The target was a GCN5-related N-acetyltransferase from Chroococcales, a member of a family whose enzymes transfer acetyl groups from acetyl-CoA, and the binder was a nanobody of 118 residues. Structures and binding outcomes alike were computed with a model, not measured. Residues were numbered sequentially along each chain, so the nanobody numbers do not follow an antibody scheme.

Target sequence: MYSIRPEIKDDVEGVRLLLEKTFGRPQEADLVDTLREREVITLSMVAHIDGQIVGYIAFSPVEIESESSTQKILGLAPLAILPPYQRQEIGSKLVETGLIECQKMGYQAIVVLGAPEFYNRFGFRQASLYQLYSSFDIPSEFFMVKELLNGALGGHKGVVNYQPEFNQV

Starting nanobody: EVQLQESGGGLVQAGGSLRLSCAASGSDSHFFQTGWYRQAPGKQREVVAVIILFVGGLYVDSVKGRFTISRDNAKNTVYLQMNSLKPEDTAVYYCNVRISRDSKTREWGKGTLVTVSS

Structure prediction before any mutation:
């Protein structure tokens, strides 16, 4: 049986190992470390079983280009589940819990890059329907947004930028 | 500068498999985002699969479950494993990478022809 809670300092090494095993290289873990160092992770949560970190989700601020004010919008990245524990709904529970917590904190919308067939069930929809576009050169169906407050994205449009660390490898 | 060379194309019967490779050479050959694209005769080049940071492989519906994109960082090589090939998969396949120093600059290979006979 797994439990979900906010990340704590003692989780850092376990999260690194999880990310390295999930993605097969160190770059994703390094990026999360740099985001921690700059204190720009707005919310991060772990799933654990008997002290082992088996899941991780993080949210960090994003900006819409050409807007004069900062919106309360976060980007969901990463979402990672240790391979032996995948396909057991742990990822879904991390997303559901993370979205609830972001809403409680007063954030207006979440963007994500990923598979529509996974994210659509949480209410994410193709971001281009809201006139929001990824700064990455990818097909538009993979960039999605969910309003946490109805109508929060009304009147906001443009290219969405993640934290600068996301442009590095 | 980076140069890309695709290989592994050829003629295969429907239901068959091919593995495409895209080898990078040059002084700055790390991959950040990479993808495979294809262009059938008389049609526009279209995305087939991409790998991006934190996401892994993403696939268009027409190839989902049949194709797998992967990379081998030690060899500076990106692969596209194509299974259960169909005649509509016939196209010239191109690889594309984003150079880590410039997130907007992409390099393209010269392409490799895949022909799937019915």
């Amino acid at each position: 049986m797994y439990s979900i809670r906010p990340e704590i300092k003692d989780d850092v090494e376990g999260v690194r190992l999880l990310l390295e095993k999930t993605f097969g290289r160190p770059q994703e873990a390094d990026l999360v470390d740099t985001l921690r160092e700059r204190e720009v992770i707005t919310l991060s949560m772990v799933a654990h079983i008997d002290g082992q970190i088996v899941g991780y989700i993080a949210f960090s601020p994003v900006e819409i280009e050409s807007e004069s004010s900062t919106q309360k919008i976060l980007g969901l990245a990463p979402l990672a589940i240790l391979p032996p524990y995948q396909r057991q709904e742990i990822g879904s529970k991390l997303v559901e819990t993370g979205l609830i917590e972001c809403q409680k904190m007063g954030y207006q919308a979440i963007v994500v890059l990923g598979a529509p067939e996974f994210y659509n069930r949480f209410g994410f929809r193709q971001a281009s329907l809201y006139q929001l576009y990824s700064s990455f050169d990818i097909p538009s169906e993979f960039f999605m947004v969910k309003e946490l407050l109805n109508g929060a994205l009304g009147g906001h449009k443009g290219v969405v930028n993640y934290q600068p660390e996301f442009n590095q490898v | 500068e980076v140069q890309l060379q695709e290989s592994g194309g050829g003629l295969v019967q429907a239901g068959g498999s091919l593995r495409l490779s895209c080898a990078a050479s040059g002084s700055d050959s790390h991959f950040f985002q990479t993808g495979w694209y294809r262009q059938a005769p008389g049609k526009q080049r279209e995305v087939v699969a991409v790998i991006i940071l934190f996401v892994g492989g993403l696939y268009v519906d027409s190839v989902k479950g049949r194709f797998t994109i992967s990379r081998d960082n030690a060899k500076n090589t990106v692969y596209l494993q194509m299974n259960s090939l169909k005649p509509e998969d016939t196209a010239v396949y191109y690889c594309n990478v984003r150079i880590s120093r410039d997130s907007k600059t992409r390099e393209w290979g010269k392409g490799t022809l895949v022909t799937v006979s019915s």

In the modelled complex, the nanobody's CDR2 supplied most of the nonpolar contact. Its F54 sat among target residues F23, E28, L31, V32, A77, P78 and F166, while I52 and V55 met L113 and L58 lay against G114, A115 and F142. From CDR1, F32 touched F136 and N167. Two salt bridges added charge pairing: binder K64 with target E117, and binder R106, in CDR3, with target D137. Binder R71 lay near target R25, a pairing of like charges. This design was the first reference, the design against which each mutant was compared.

The first mutant carried L58M, in CDR2. With this change made, the binder was predicted to bind the target about equally well, and the reference stayed. L58 had touched G114, A115 and F142; M58 kept only F142, and the pose shifted. Methionine is also nonpolar and similar in size, which may be why little was lost.

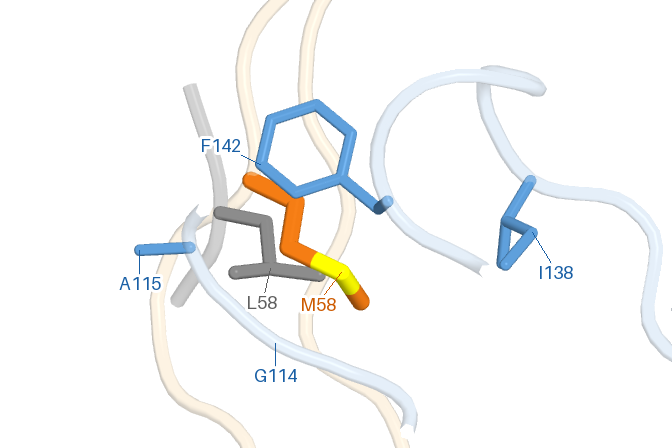
Close-up of L58M, with the old side chain in gray, the new one in orange and target residues G114, A115, I138 and F142 in blue. Only one of the repeated predictions is pictured each time, with dashes for its possible hydrogen bonds; some don't hold up in repeat predictions, and the text doesn't count them.

The next change was F54W, at the center of the CDR2 contact. The mutant's engagement with the target was predicted to be preserved, at about the reference's level, so the reference was kept. W54 held on to A77 and F166 and gained L113 and F136, but left F23, E28, L31, V32 and P78. One set of largely nonpolar contacts replaced another, a plausible reason for the even result.

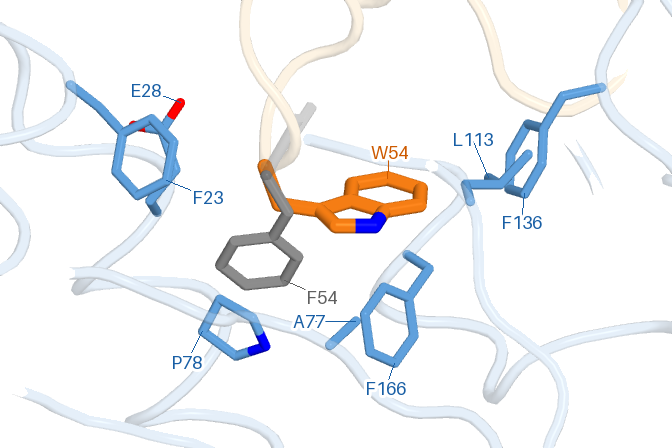
Close-up of F54W with target residues F23, E28, A77, P78, L113, F136 and F166.

S103H altered a CDR3 residue that had no steady contact with the target. Predicted binding held steady, and the reference did not change. H103 now lay against target N167, but this single added contact apparently counted for little.

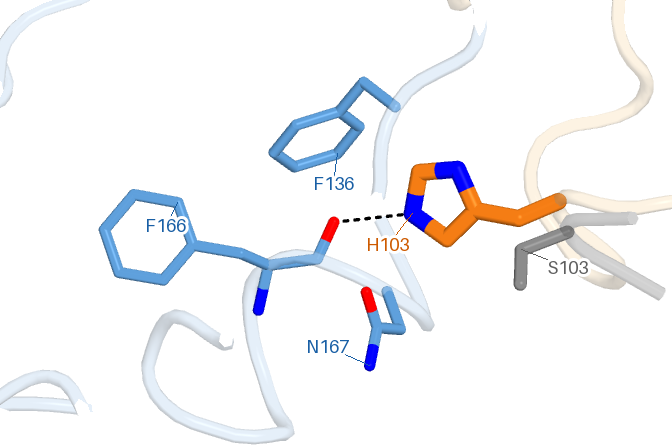
Close-up of S103H with target residues F136, F166 and N167.

The following mutant combined F32A/F54Y/V55D, one change in CDR1 and two in CDR2. Placed in the reference, the trio was predicted to leave binding about where it was, and it was not carried forward. A32 gave up F136 and N167 for V169, Y54 kept only F23 of its former neighbors, and D55 exchanged L113 for T22 and F23. The pose also shifted, and the backbone of F31 gained a hydrogen bond to R25. Gains may have offset losses, but the combination cannot show what each change did.

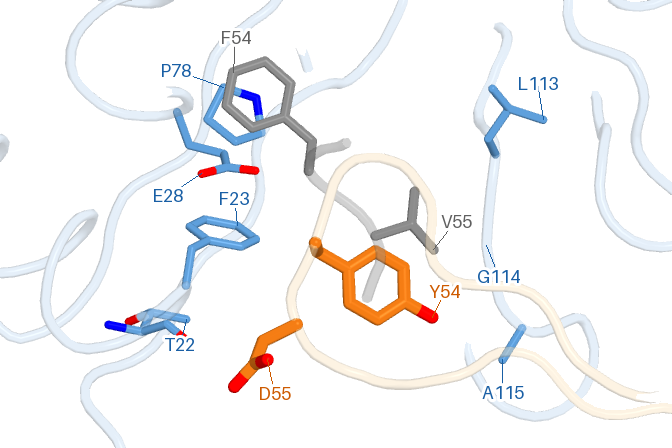
Close-up of F54Y and V55D with target residues T22, F23, E28, P78, L113, G114 and A115.

I52D/L58F/Y59F changed three CDR2 residues together. The mutant's affinity was estimated to be far lower than that of the reference, which was retained. I52 had rested on L113 and I138, whereas D52 only grazed F23; F58 moved to E117 and F118, and F59 met Q86. The binder had taken a different pose. Placing a charged aspartate where a nonpolar side chain had been may have contributed, though the three changes were not separated.

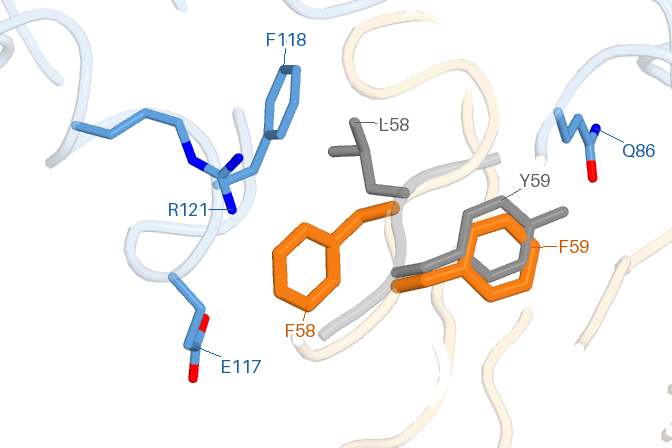
Close-up of L58F and Y59F, with the old binder laid onto the new pose and target residues Q86, E117, F118 and R121.

S100Y put a large aromatic side chain in CDR3, where S100 had made no steady contact. With it, the binder was predicted to bind about equally well, and the reference stayed. Y100 just reached V169, while the backbone of F54 gained a hydrogen bond to E28. Size alone evidently did not secure a firm contact here.

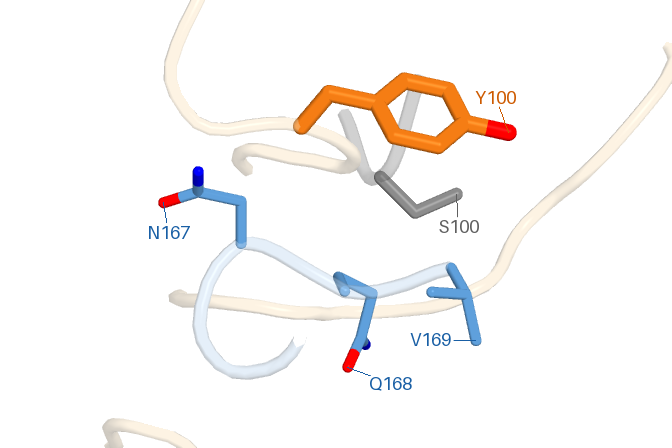
Close-up of S100Y with target residues N167, Q168 and V169.

F54L returned to the center of CDR2 with a smaller nonpolar side chain. The mutant's engagement with the target was predicted to be enhanced, and it became the new reference. L54 kept E28, L31, A77, P78 and F166 but lost F23 and V32. Leucine may simply suit the space better than the bulkier aromatics, although the contact list, shorter than before, does not itself explain the gain.

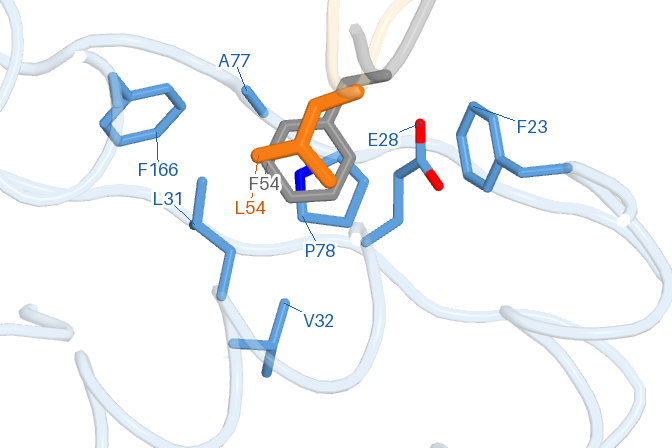
Close-up of F54L with target residues F23, E28, L31, V32, A77, P78 and F166.

F32I replaced an aromatic residue in CDR1 with a branched aliphatic one. Predicted binding improved greatly over the reference, and the mutant took its place. I32 kept F136 and N167 and added Q168, while the backbones of S29 and F31 gained hydrogen bonds to R25. A compact nonpolar side chain appears to suit this spot, but these modest contact changes do not fully account for so large a gain.

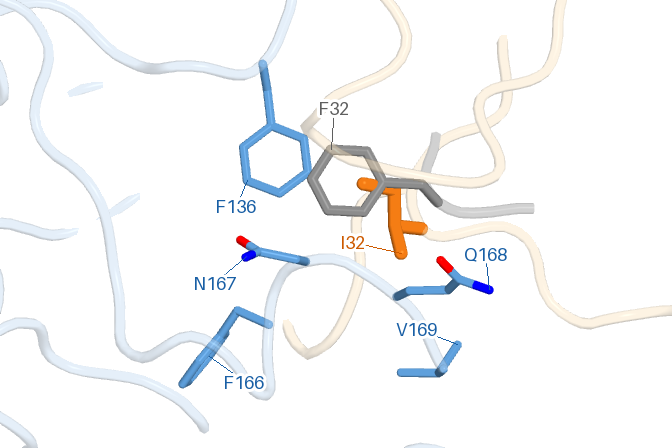
Close-up of F32I with target residues F136, F166, N167, Q168 and V169.

Q33K/L53I/S103R spanned all three binding loops. Placed in the reference, the set was predicted to shift binding unfavorably, so it was set aside. K33 formed hydrogen bonds to the backbone of F136 and D137 and touched I138; I53 lost F166 but kept E28, L31 and V169; R103 found no steady partner. Elsewhere, hydrogen bonds from H30 to the backbone of V169 and from R101 to N167 disappeared. Those lost polar contacts may have outweighed what K33 gained, but no single change can be blamed.

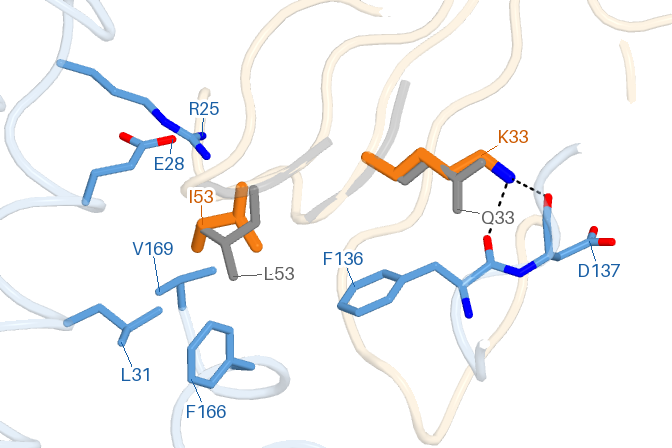
Close-up of L53I and Q33K with target residues R25, E28, L31, F136, D137, F166 and V169.

H30G/I52V/R101Q trimmed one side chain in each binding loop. The mutant's affinity was estimated to be higher than that of the reference, and it became the new one. G30 only brushed R25, Q27 and V169, where H30 had hydrogen-bonded to Q27 and the backbone of V169. V52 kept F136 but not I138. Q101 gave up N161, touched S135, F136 and N167, and kept its backbone-to-backbone hydrogen bond with N167. The binder thus improved in prediction despite losing polar contacts, which the contacts do not explain, and the three effects remain unseparated.

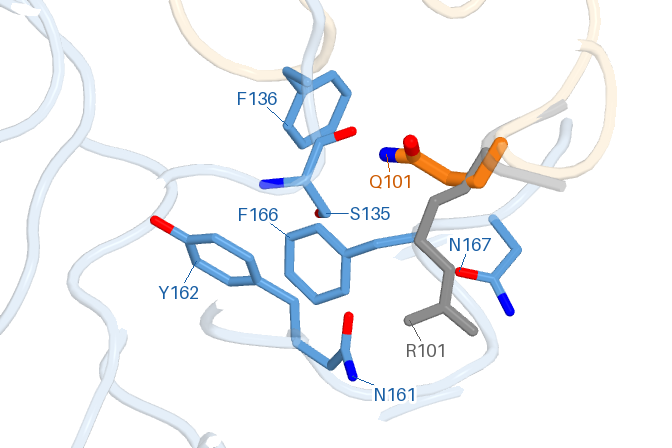
Close-up of R101Q with target residues S135, F136, N161, Y162, F166 and N167.

R98Q/S100T/R106Q changed three CDR3 residues. With all three in place, the binder was predicted to bind about equally well, and the reference was kept. Q98 still hydrogen-bonded to the backbone of S135 and now also to that of D137; T100 moved from Q168 to N167. Q106 lost the salt bridge to D137 but retained a hydrogen bond to it. The new hydrogen bonds may have compensated for the missing charge pair.

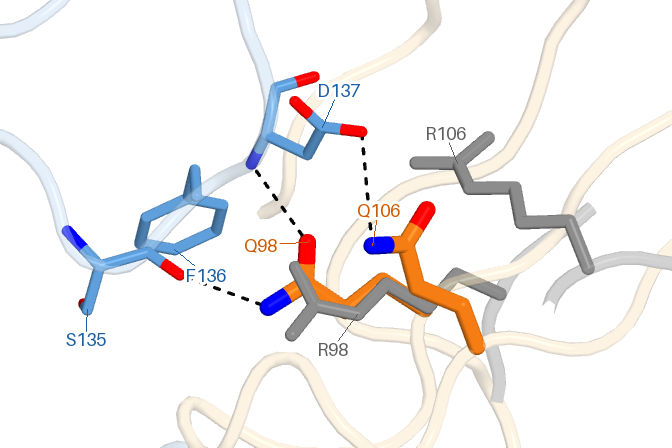
Close-up of R98Q and R106Q with target residues S135, F136 and D137.

V55I/R98P/S100R joined one CDR2 change to two in CDR3. The mutant's engagement with the target was predicted to be severely impaired, so the reference stood. I55 still met L113. P98 could not offer the side-chain hydrogen bond that R98 had made to the backbone of S135, though its backbone bonded with that of D137. R100 gained several contacts along S134, S135, F136 and D137, yet I32 lost F136. Proline's rigidity may have disturbed the loop, but the combination leaves this unproven.

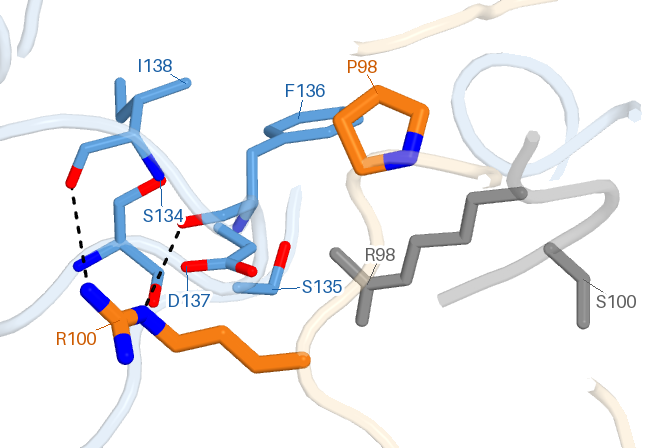
Close-up of S100R and R98P, with the old binder laid onto the new pose and target residues S134, S135, F136, D137 and I138.

R106Q was then tried alone. Predicted binding deteriorated against the reference, which was retained. R106 had paired its positive charge with the negative D137; Q106 only skimmed that residue, without the hydrogen bond seen when R98Q and S100T were also present. The salt bridge between binder R71 and target E28 was lost too. Losing charge pairing is a likely reason for the decline.

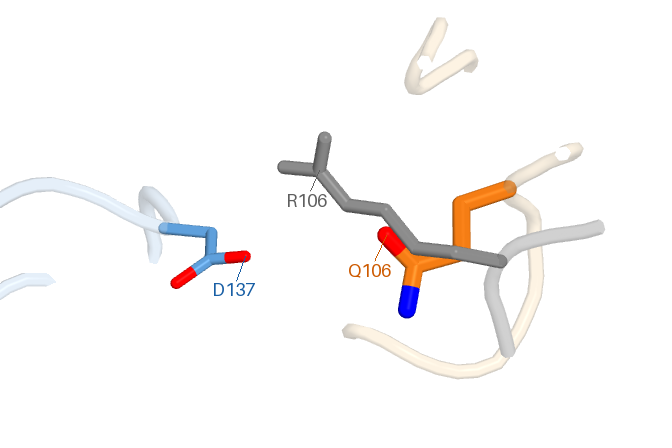
Close-up of R106Q, with the old binder laid onto the new pose and target residue D137.

I32S/G56W/L58R altered CDR1 once and CDR2 twice. Placed in the reference, these changes were predicted to shift binding very unfavorably, and they were not kept. In the reference, I32 had touched F136 and Q168, L58 had covered G114, A115 and F142, and G56 had grazed F23. The model could not place the mutant reliably, so its new contacts cannot be read. Replacing two nonpolar side chains with polar serine and charged arginine may well have removed needed hydrophobic contact.

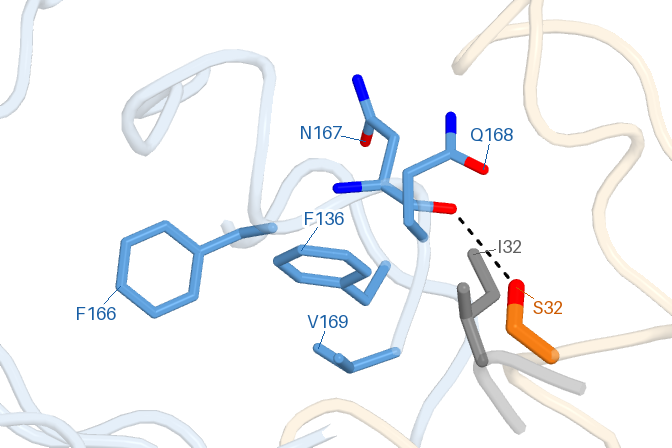
Close-up of I32S with target residues F136, F166, N167, Q168 and V169.

V50I/I99L/Q101N made three conservative changes. The mutant's affinity was estimated to be close to that of the reference, which remained. I50 settled against I138, which V50 had only grazed, and L99 stayed at the margin of N167 and Q168. N101 lost S135 but kept F136 and N167, adding a hydrogen bond to N167. Similar side chains largely preserved the chemistry, in keeping with the even result.

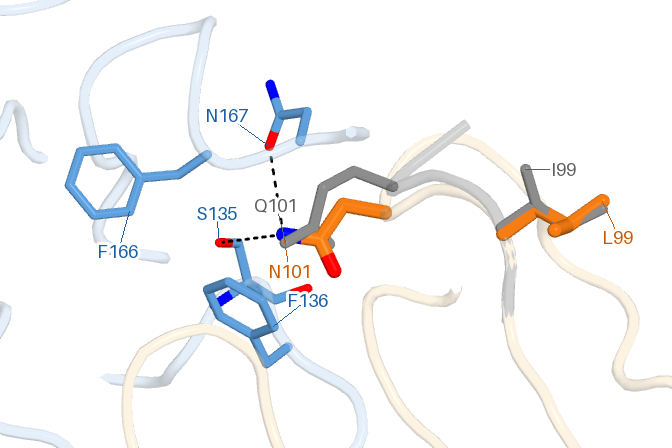
Close-up of Q101N and I99L with target residues S135, F136, F166 and N167.

The last change, L54E, put a negative charge at the center of CDR2. With it, the binder was predicted to bind the target much worse, and the reference was kept. E54 still touched E28, A77 and P78 and gained F23, but lost L31 and F166. A charged side chain is poorly suited to nonpolar surroundings, and the nearby E28 carries the same negative charge.

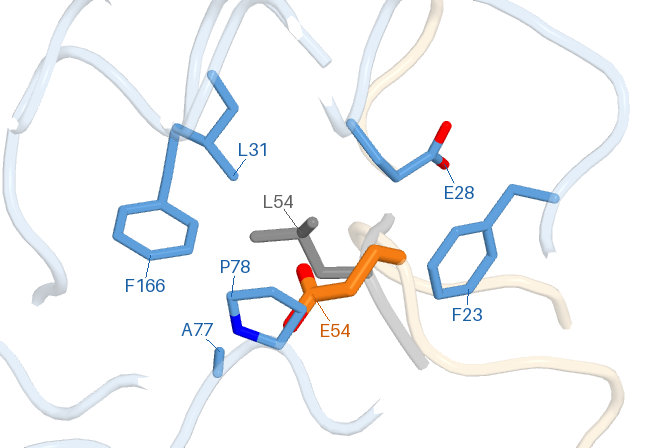
Close-up of L54E with target residues F23, E28, L31, A77, P78 and F166.

The best design was therefore the H30G/I52V/R101Q mutant, which also carried F54L and F32I and was predicted to bind far better than the starting nanobody.

Final nanobody: EVQLQESGGGLVQAGGSLRLSCAASGSDSGFIQTGWYRQAPGKQREVVAVIVLLVGGLYVDSVKGRFTISRDNAKNTVYLQMNSLKPEDTAVYYCNVRISQDSKTREWGKGTLVTVSS

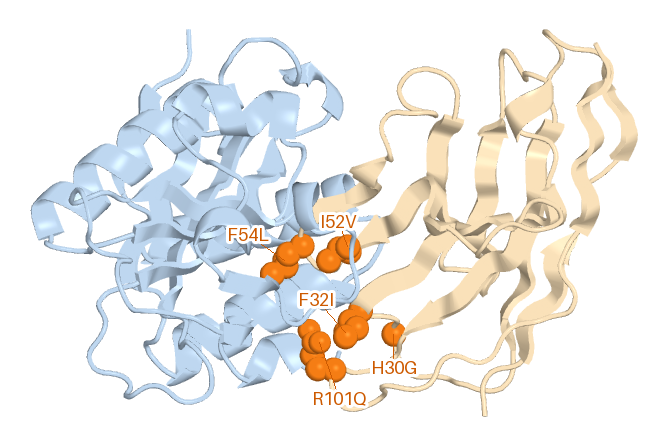
The whole final complex, with the target in pale blue, the binder in pale orange and the side chains that differ from the start as orange spheres.

For this target, the predictions favored a nonpolar CDR2 center. At position 54, leucine did best beside L31, A77, P78 and F166; tryptophan brought no gain, and glutamate was strongly disfavored. At position 32, near F136 and Q168, isoleucine was clearly preferred to phenylalanine, while serine appeared only in a failed combination. Position 58 tolerated leucine or methionine near F142; phenylalanine and arginine there occurred only in much weaker combinations, so caution is warranted rather than certainty. Valine at 52 and glutamine at 101 belonged to a favorable set, but their separate worth is unknown.

Charge mattered at the edge. Arginine at 106 was favored opposite D137, since glutamine alone weakened predicted binding, though accompanying CDR3 changes seemed able to offset that loss. At position 98, a side chain able to hydrogen-bond to the backbone of S135 looked useful, and proline was suspect. Positions 100 and 103 offered little on their own: enlarging either serine in the starting design left predicted binding about unchanged. The predictions thus favored fitting compact nonpolar side chains into the greasy center, keeping the positive charge facing D137, and avoiding acidic residues beside E28.